# Notebook: a helical minibinder against a ribosome silencing factor

The target was a ribosome silencing factor from Vampirovibrio, a member of a family that binds the large ribosomal subunit and hinders its joining to the small one. The binder was a 92-residue minibinder built from helices.

Target sequence: MTQTPQNTMSAFELAVLAANLAEAKKASETLVLDTGKVSYLADYFVICTGDSPAQIRTIADEIDKAFRKHGQVRIGSELDKTYRWCLLDYGDVVIHVMHRNEREFYQLENFWSHANVVAPEKWLNRSLPEAS

Starting binder sequence: SIQWEILKNDAVYLIITGPKVVRDIVENVDPDDLELLEEALEKLEDRIDKKFDKLLSEARTEEDYEELEELIDKYTDSVEGYAMILKWRRSQ

The predicted pose of the binder on its target:
Amino acid sequence: MTQTPQNTMSAFELAVLAANLAEAKKASETLVLDTGKVSYLADYFVICTGDSPAQIRTIADEIDKAFRKHGQVRIGSELDKTYRWCLLDYGDVVIHVMHRNEREFYQLENFWSHANVVAPEKWLNRSLPEAS
Amino acid sequence: SIQWEILKNDAVYLIITGPKVVRDIVENVDPDDLELLEEALEKLEDRIDKKFDKLLSEARTEEDYEELEELIDKYTDSVEGYAMILKWRRSQ
């Protein structure tokens, strides 16, 4: 890649964007984890739960579409064609959109039990730029 | 130590999510795009190798070295599985 992408949003703002998009699509148990001091993989992890493949697909597609509009390129994995567990890795922000069964089985948030949970009042309806 | 636990948790996370990453790639990428499969696998392996290098540099006790050896064994088994999947795709 010979060009430097324009970074229009901080990692926190991107995590907030992802969380709000998930909530707009009726995700449940959305967690925003400030992991920069307890993981070298990312500054933020966003983990949310969907109850059907269609819902999970919608959540993942909307997040990826919005992130592409802000110059983010997915670097980790392709989207799961079964839409039971979508992993969206953008480097500084990693998003997991999981079916309830996978969420309960893997309990990924336990890897960062020492991370600060960003309280919903700090991210819900906060600073979302309008795309149009 | 806290540094050790951070690095170990990162490594375990990558080892646990690695099979999903490989499966998603295999199921979504056209066989004609094997370079994309290889690149994605190499990036995953590089991330895990960097964690192991860091763990080795931070190891202090015999227990640390024993834990690292167990993680490396678990990862090596996973890498052999990934290599088999990639080799199979190349023959298609």

The site on the target combined a greasy, aromatic patch (Phe45, Trp85, Leu87, His96, Tyr106, Phe111, Trp112) with two loops. One loop ran from Lys37 to Leu41, with Tyr40 prominent. The other ran from Ile75 to Lys81 and carried charges at Glu78, Asp80 and Lys81. Asp89 added another acid. Binder helix 1 supplied most of the contacts, and helix 2 supplied the rest.

Structures and effects alike were computed, not measured: each effect rests on how favorably a structure prediction model judged the interface. Each round put one or more swaps into the incumbent, and only a version predicted to be better replaced it.

## The start of helix 1, by Lys37

The first round made one swap, Ile2Arg, near the start of binder helix 1. Ile2 had no lasting contact with the target. Introducing Ile2Arg into the binder raised its predicted affinity for the target, so the swap was carried forward. Arg2 now hydrogen-bonded to the backbone of target Lys37. Elsewhere, binder Arg47 settled against Ile75 and Gly76, and binder Lys51 formed a salt bridge with Asp89. A likely reason is that arginine is long and polar enough to reach a hydrogen bond that isoleucine's side chain cannot make.

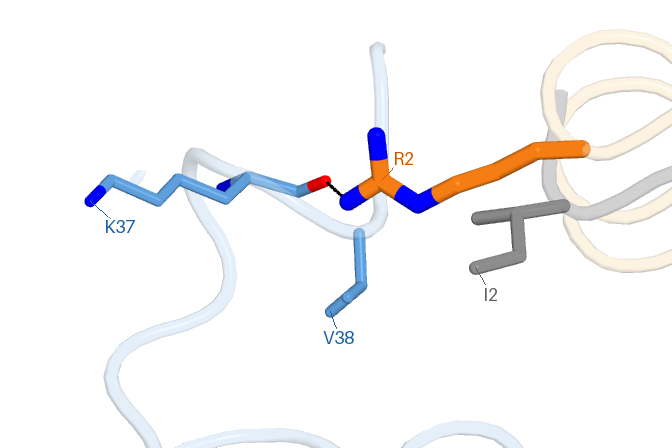
Close-up of Ile2Arg with target residues Lys37 and Val38; the old side chain is gray, the new one orange and the target blue. Here and below, any dashes link polar atoms that lie close in one sampled model; only those that persist from model to model count as bonds in the text.

## The far end of helix 1, by Lys81

The next round paired Ile15Tyr with Asn28Asp. Ile15 had no lasting target contact, while Asn28 lay against target Lys81. The binder with both swaps was predicted to underperform the incumbent by a wide margin, and the incumbent stayed. The model found no pose it could trust, so there were no new contacts to read. An acid near a lysine looks reasonable on charge alone, so the result went unexplained.

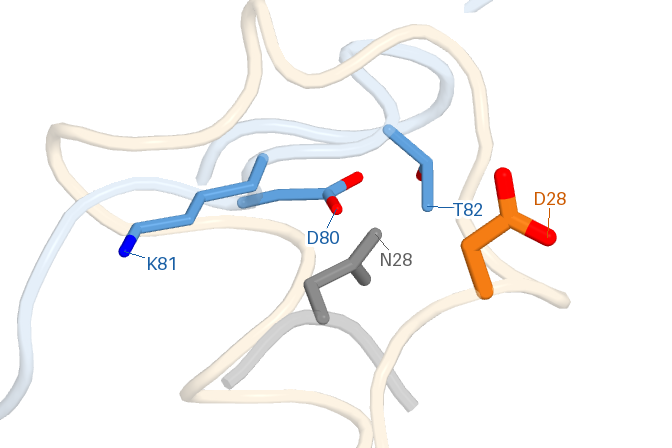
Close-up of Asn28Asp, the variant laid onto the earlier design's pose, with target residues Asp80, Lys81 and Thr82.

Asn28Asp came back with a different partner, Val21Asn. Val21 had no lasting target contact, and Asn28 still lay against Lys81. Following this pair, the target was predicted to be bound far worse than by the incumbent, which was kept. Again no reliable pose emerged. Asn28Asp was common to both rounds, but neither tested it alone, and the contacts do not say which swap was at fault.

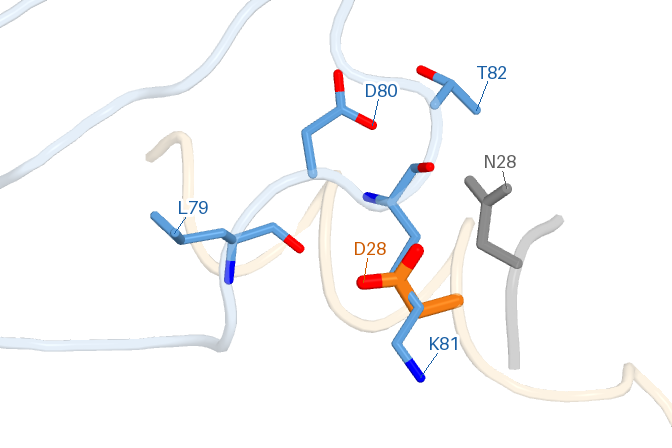
Close-up of Asn28Asp, the variant laid onto the earlier design's pose, with target residues Leu79, Asp80, Lys81 and Thr82.

Another round joined Asn28Glu to Glu58Met and Arg60Leu. Asn28 touched Lys81, Glu58 on helix 2 lay against target Tyr40, and Arg60, in a loop, only grazed Tyr40. My guess, from the model, was that the trio weakened binding, plainly though not drastically; the incumbent stayed. Glu28 kept its place against Lys81, but Met58 and Leu60 held no lasting target contact. Losing contact with Tyr40 may have contributed, though the three effects cannot be separated.

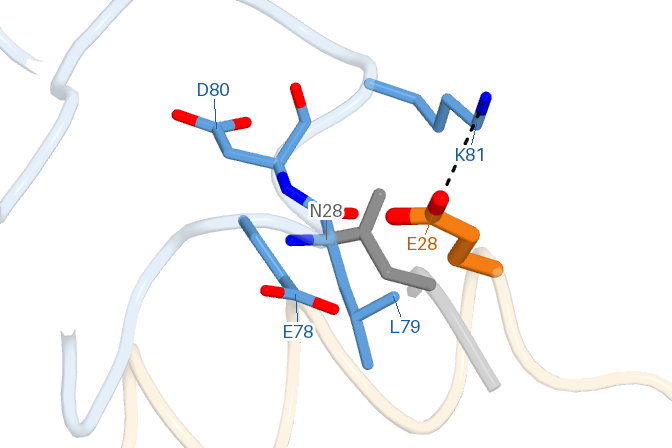
Close-up of Asn28Glu, the old binder laid onto the new pose, with target residues Glu78, Leu79, Asp80 and Lys81.

## Around Tyr40

Three swaps then went in around one target residue: Gln3Ile, Leu55Tyr and Glu58Phe. Gln3 hydrogen-bonded to Tyr40 and packed against it, Leu55 touched Tyr40 and Leu41, and Glu58 leaned on Tyr40. Introducing all three into the binder lowered its predicted affinity for the target severely, and they were dropped. The model gave no trustworthy pose. One possible reason is the added bulk of two aromatic rings, but Gln3Ile also removed a hydrogen-bonding side chain.

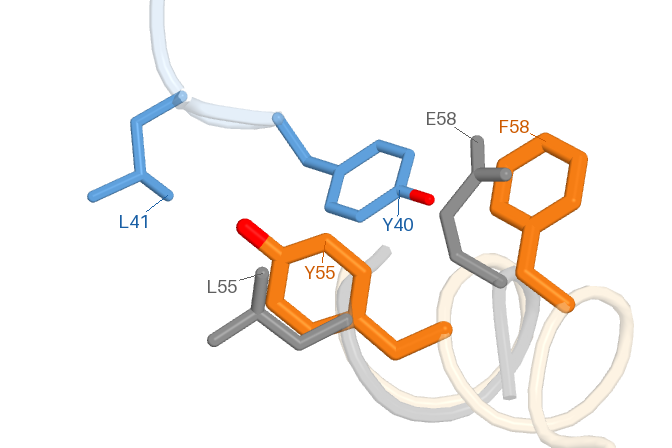
Close-up of Leu55Tyr and Glu58Phe, the variant laid onto the earlier design's pose, with target residues Tyr40 and Leu41.

Gln3Val was tried alone, at the same glutamine with its hydrogen bond to Tyr40. The binder with Gln3Val was predicted to fall far behind the incumbent, which remained. No dependable pose survived. Here a single swap carried the whole effect. Valine's side chain cannot hydrogen-bond, which probably matters beside the tyrosine hydroxyl.

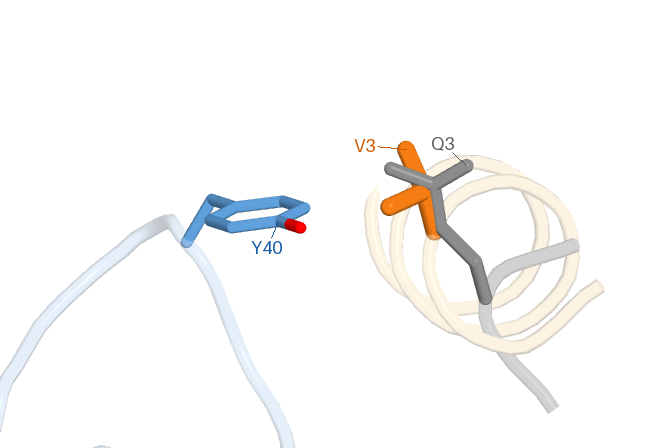
Close-up of Gln3Val with target residue Tyr40.

## The charged rim and helix 2

Asn28Asp returned, now with Tyr65Arg. Asn28 lay against Lys81, while Tyr65, on helix 3, had no lasting target contact. Following this pair, the target was predicted to be bound far better than by the incumbent, and the pair was carried forward. Asp28 kept its contact with Lys81 and added a salt bridge to it; Arg65 still touched nothing lasting. Binder Ile25 packed against Glu78, and Arg47 gained a salt bridge with Glu78 while leaving Gly76. Opposite charges at Lys81 are a plausible reason, but Tyr65Arg's share is unknown, and Asn28Asp had failed in other company.

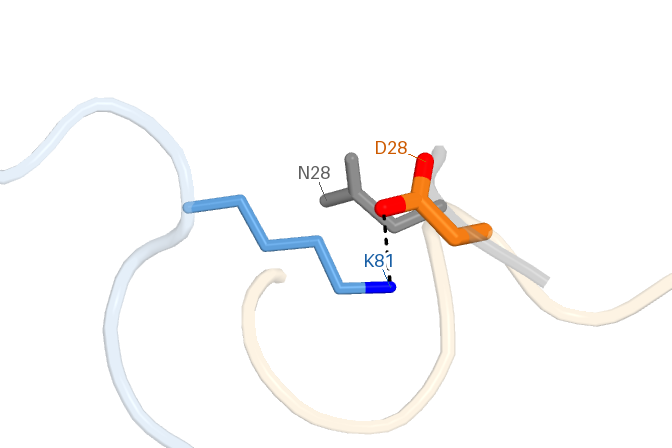
Close-up of Asn28Asp, the old binder laid onto the new pose, with target residue Lys81.

The next trio was Val21Asn, Ala40Lys and Glu58Lys. Val21 grazed target Leu87, Ala40 had no lasting target contact, and Glu58 leaned on Tyr40. My guess, following the model, was that the trio strengthened binding, by a plain margin; it became the incumbent. Asn21 now lay against Glu78, Lys40 brushed Ser77, and Lys58 kept the contact with Tyr40. Nearby, Thr17 reached Leu87, Lys51 reached Leu41, and Lys54 hydrogen-bonded to the backbone of Tyr40, while Leu55 left Leu41. Added positive charge may suit a site containing several acids, but no single swap can take the credit.

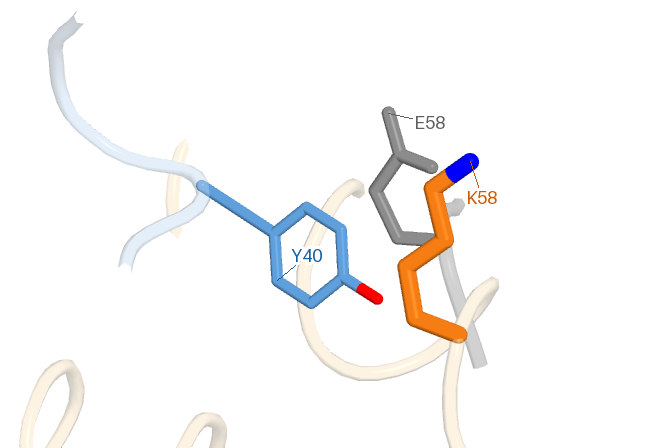
Close-up of Glu58Lys with target residue Tyr40.

Asp24Asn, Lys51Leu and Lys58His followed. Asp24 packed against Leu79 and Asp80, with its charge uncomfortably near that of Asp80. Lys51 touched Leu41 and formed a salt bridge with Asp89, and Lys58 leaned on Tyr40. Introducing this trio into the binder lowered its predicted affinity for the target by a large amount, and the incumbent stood. Asn24 hydrogen-bonded to the backbone of Glu78, but Leu51 merely grazed Leu41, His58 lost its lasting contact, and Lys20 left Leu87. Leucine cannot pair with Asp89's charge, a likely part of the cost.

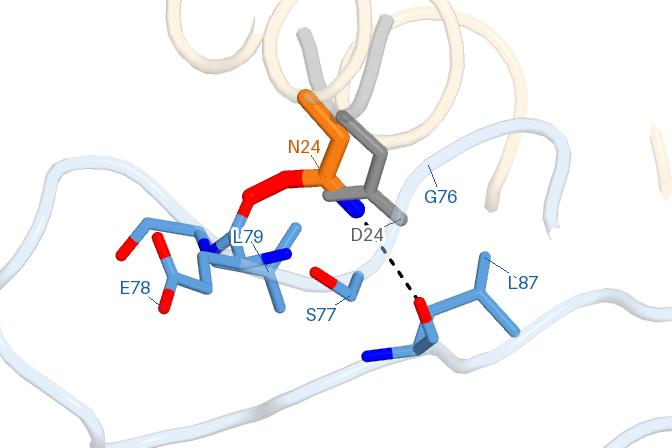
Close-up of Asp24Asn, the old binder laid onto the new pose, with target residues Gly76, Ser77, Glu78, Leu79 and Leu87.

## The aromatic patch

Asn9Ile and Thr17Phe went in together. Asn9 hydrogen-bonded to the backbone of Phe111 and packed against it; Thr17 sat against Trp85 and Leu87. The binder with both swaps was predicted to underperform the incumbent badly, so neither was kept. Ile9 lay against Phe111 and Trp112 without the hydrogen bond, and Phe17 touched Trp85 and His96 but not Leu87. Ile16 gained Trp85 and Leu55 gained Leu41, while Lys20 lost Leu87 and Asp24 lost Leu79. The missing hydrogen bond at Asn9 may have hurt, though Thr17Phe could equally be responsible.

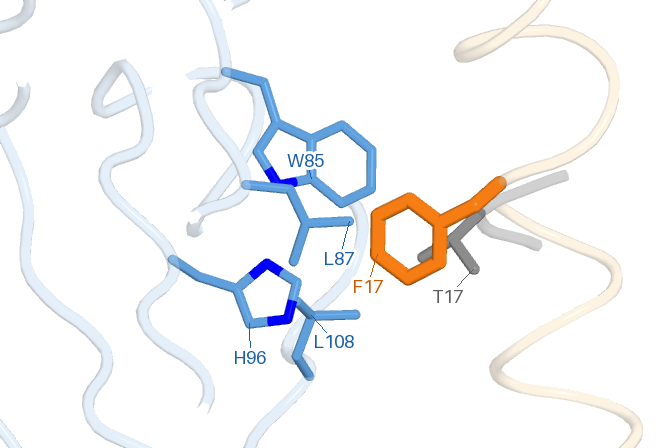
Close-up of Thr17Phe with target residues Trp85, Leu87, His96 and Leu108.

Val12Gln was paired with Pro19Lys. Val12 packed against Phe111, and Pro19 had no lasting target contact. Following this pair, the target was predicted to be bound about as well as by the incumbent, which was retained. Gln12 still covered Phe111, and Lys19 found nothing. Ile16 gained Trp85 while Lys51 lost Leu41. Glutamine's carbon chain probably supplied enough packing to stand in for valine.

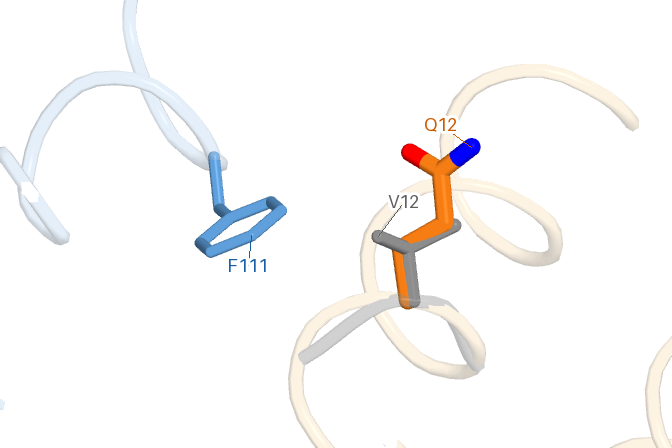
Close-up of Val12Gln with target residue Phe111.

## The Ser39 loop and the opposite rim

Gln3Arg, Asp10Glu and Glu27Asn came next. Gln3 bonded to and packed against Tyr40. Asp10 hydrogen-bonded to Ser39 and to the backbone of Tyr40, and also touched Leu41. Glu27 grazed Lys81. My guess, on the model's evidence, was that the trio weakened binding greatly, and it was set aside. Arg3 only brushed Tyr40. Glu10 kept Asp10's contacts and added a hydrogen bond to Trp112, while Asn27 grazed Lys81 and Thr82. Asn9 lost its bond to the Phe111 backbone, Asp24 lost Leu79, and Ile25 lost Glu78. The weakened hold on Tyr40 is one candidate cause among several.

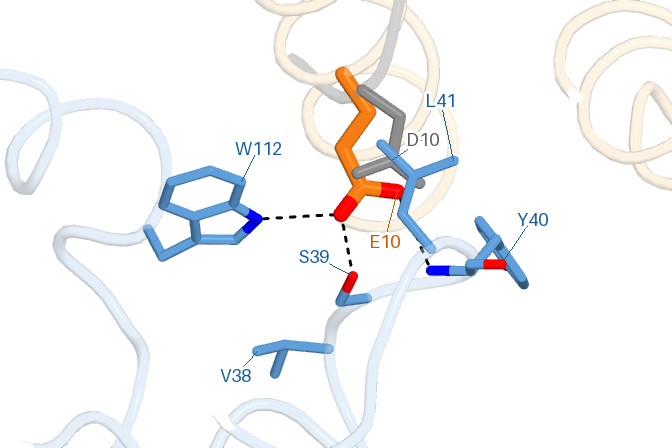
Close-up of Asp10Glu with target residues Val38, Ser39, Tyr40, Leu41 and Trp112.

Arg2Phe and Arg47Val were then combined. Arg2 by now only grazed Lys37 and Val38, while Arg47 packed against Ile75 and formed salt bridges with Glu78 and Asp89. Introducing both into the binder kept its predicted affinity for the target about the same, so the incumbent stayed. Phe2 packed against His114, and Val47 held Ile75 without the salt bridges. Leu44 gained Gly76, and Asp24 lost Leu79. New nonpolar packing may have offset the lost charge pairs.

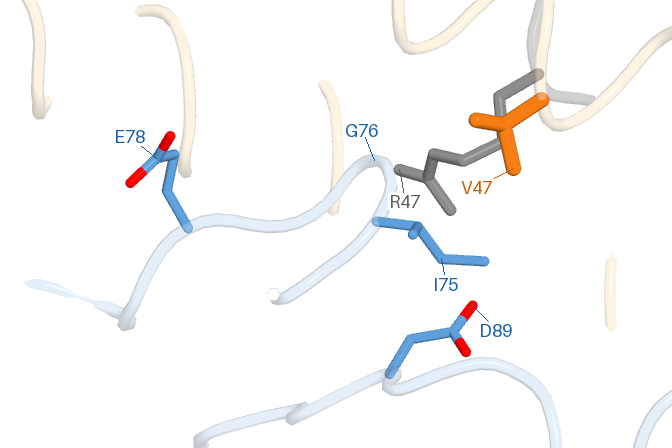
Close-up of Arg47Val with target residues Ile75, Gly76, Glu78 and Asp89.

## Back to Phe111 and its neighbors

Val12Gln reappeared with Ile15Tyr. Val12 covered Phe111; Ile15 had no lasting target contact. The binder with this pair was predicted to match the incumbent, which was not replaced. Gln12 kept Phe111, Tyr15 touched nothing lasting, and Gln3 lost its packing against Tyr40. Ile15Tyr probably mattered little because it faced no target residue.

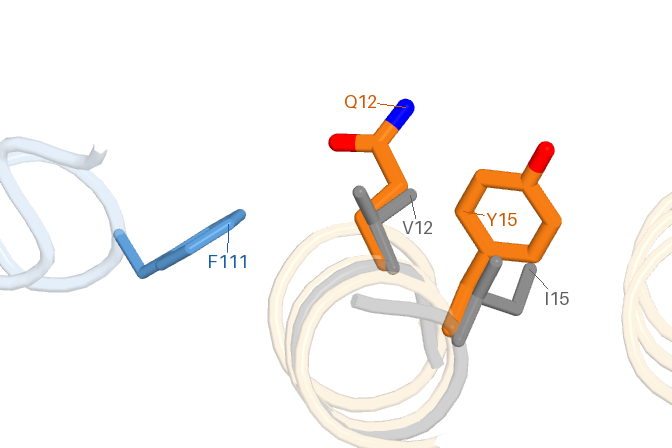
Close-up of Val12Gln and Ile15Tyr with target residue Phe111.

Val12Gln was also tried with Glu5Asn. Val12 still lay against Phe111, and Glu5 had no lasting target contact. Following these swaps, the target was predicted to be bound about as well as by the incumbent, which stayed. Gln12 again rested on Phe111 and Asn5 made no lasting contact, so the interface was essentially preserved.

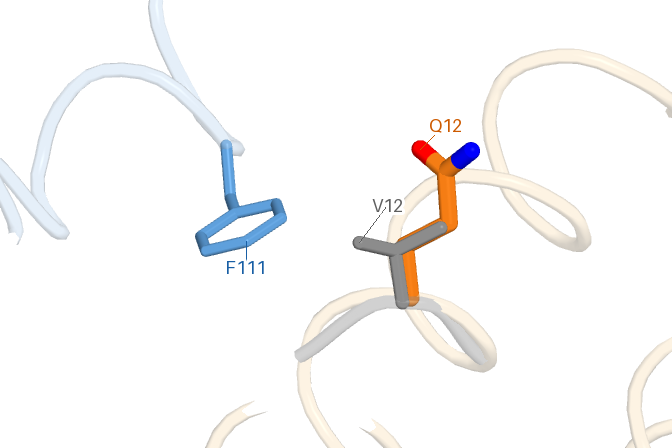
Close-up of Val12Gln with target residue Phe111.

The last round combined Tyr13Val, Thr17Phe and Leu44Gly. Tyr13 packed among Leu41, Phe45, His96, Phe111 and Trp112 and hydrogen-bonded to His96. Thr17 touched Trp85 and Leu87, and Leu44 grazed Glu78. My guess, again from the model, was that the trio weakened binding drastically; the incumbent stayed. No credible pose was left. Valine is smaller than tyrosine and lacks its ring and hydroxyl, a plausible cause, though the other swaps were not ruled out.

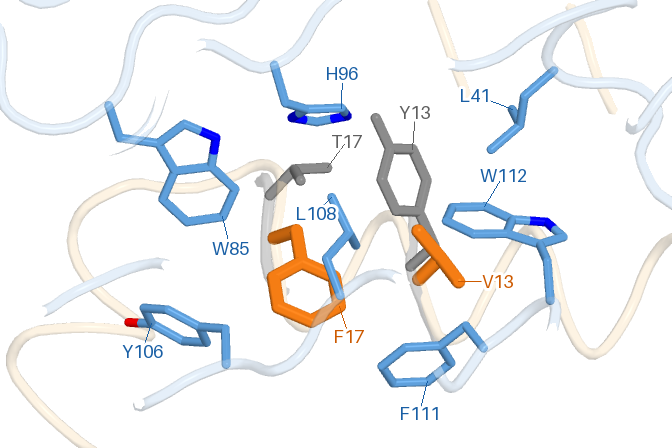
Close-up of Tyr13Val and Thr17Phe with target residues Leu41, Trp85, His96, Tyr106, Leu108, Phe111 and Trp112.

## The final design

The best design overall carried Ile2Arg, Val21Asn, Asn28Asp, Ala40Lys, Glu58Lys and Tyr65Arg. It was predicted to bind far better than the starting binder, with a confidently modelled interface.

Final binder sequence: SRQWEILKNDAVYLIITGPKNVRDIVEDVDPDDLELLEEKLEKLEDRIDKKFDKLLSKARTEEDREELEELIDKYTDSVEGYAMILKWRRSQ

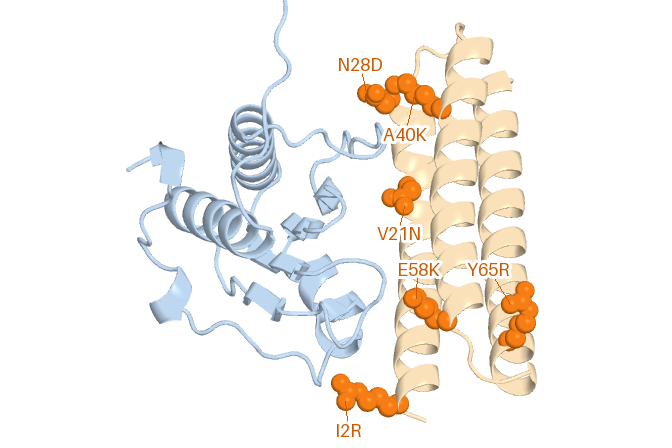
The whole final complex, target pale blue and binder pale orange, with the side chains that differ from the start as orange spheres.

## What this target wants from a binder

The predictions favor a helix 1 that meets Tyr40 with a polar side chain able to hydrogen-bond. Gln3 is the clearest case: valine failed there alone, and isoleucine and arginine failed in company. Asp10 and Asn9 add hydrogen bonds to the Ser39 loop and the Phe111 backbone and look worth keeping, though their swaps were never isolated. Tyr13 fills the aromatic patch, where a large ring with a hydroxyl fits the modelled contacts. Thr17Phe appeared only in failing combinations, so extra bulk there is a risk, not a proven fault. Position 12 is more forgiving: valine and glutamine both cover Phe111.

At the rim, an acid at position 28 can pair with Lys81, but its predicted value depended on its partners. On helix 2, a lysine at 51 can pair with Asp89, and a lysine at 58 can lie along Tyr40; methionine, phenylalanine and histidine at 58 all came in losing groups. Arg47's salt bridges seem dispensable, at least when Arg2Phe accompanies their loss. Arginine at position 2 helped on its own early, yet phenylalanine later did about as well alongside Arg47Val.

The predictions favor avoiding nonpolar replacements at Gln3 above all, and being wary of stacking several swaps around Tyr40 at once.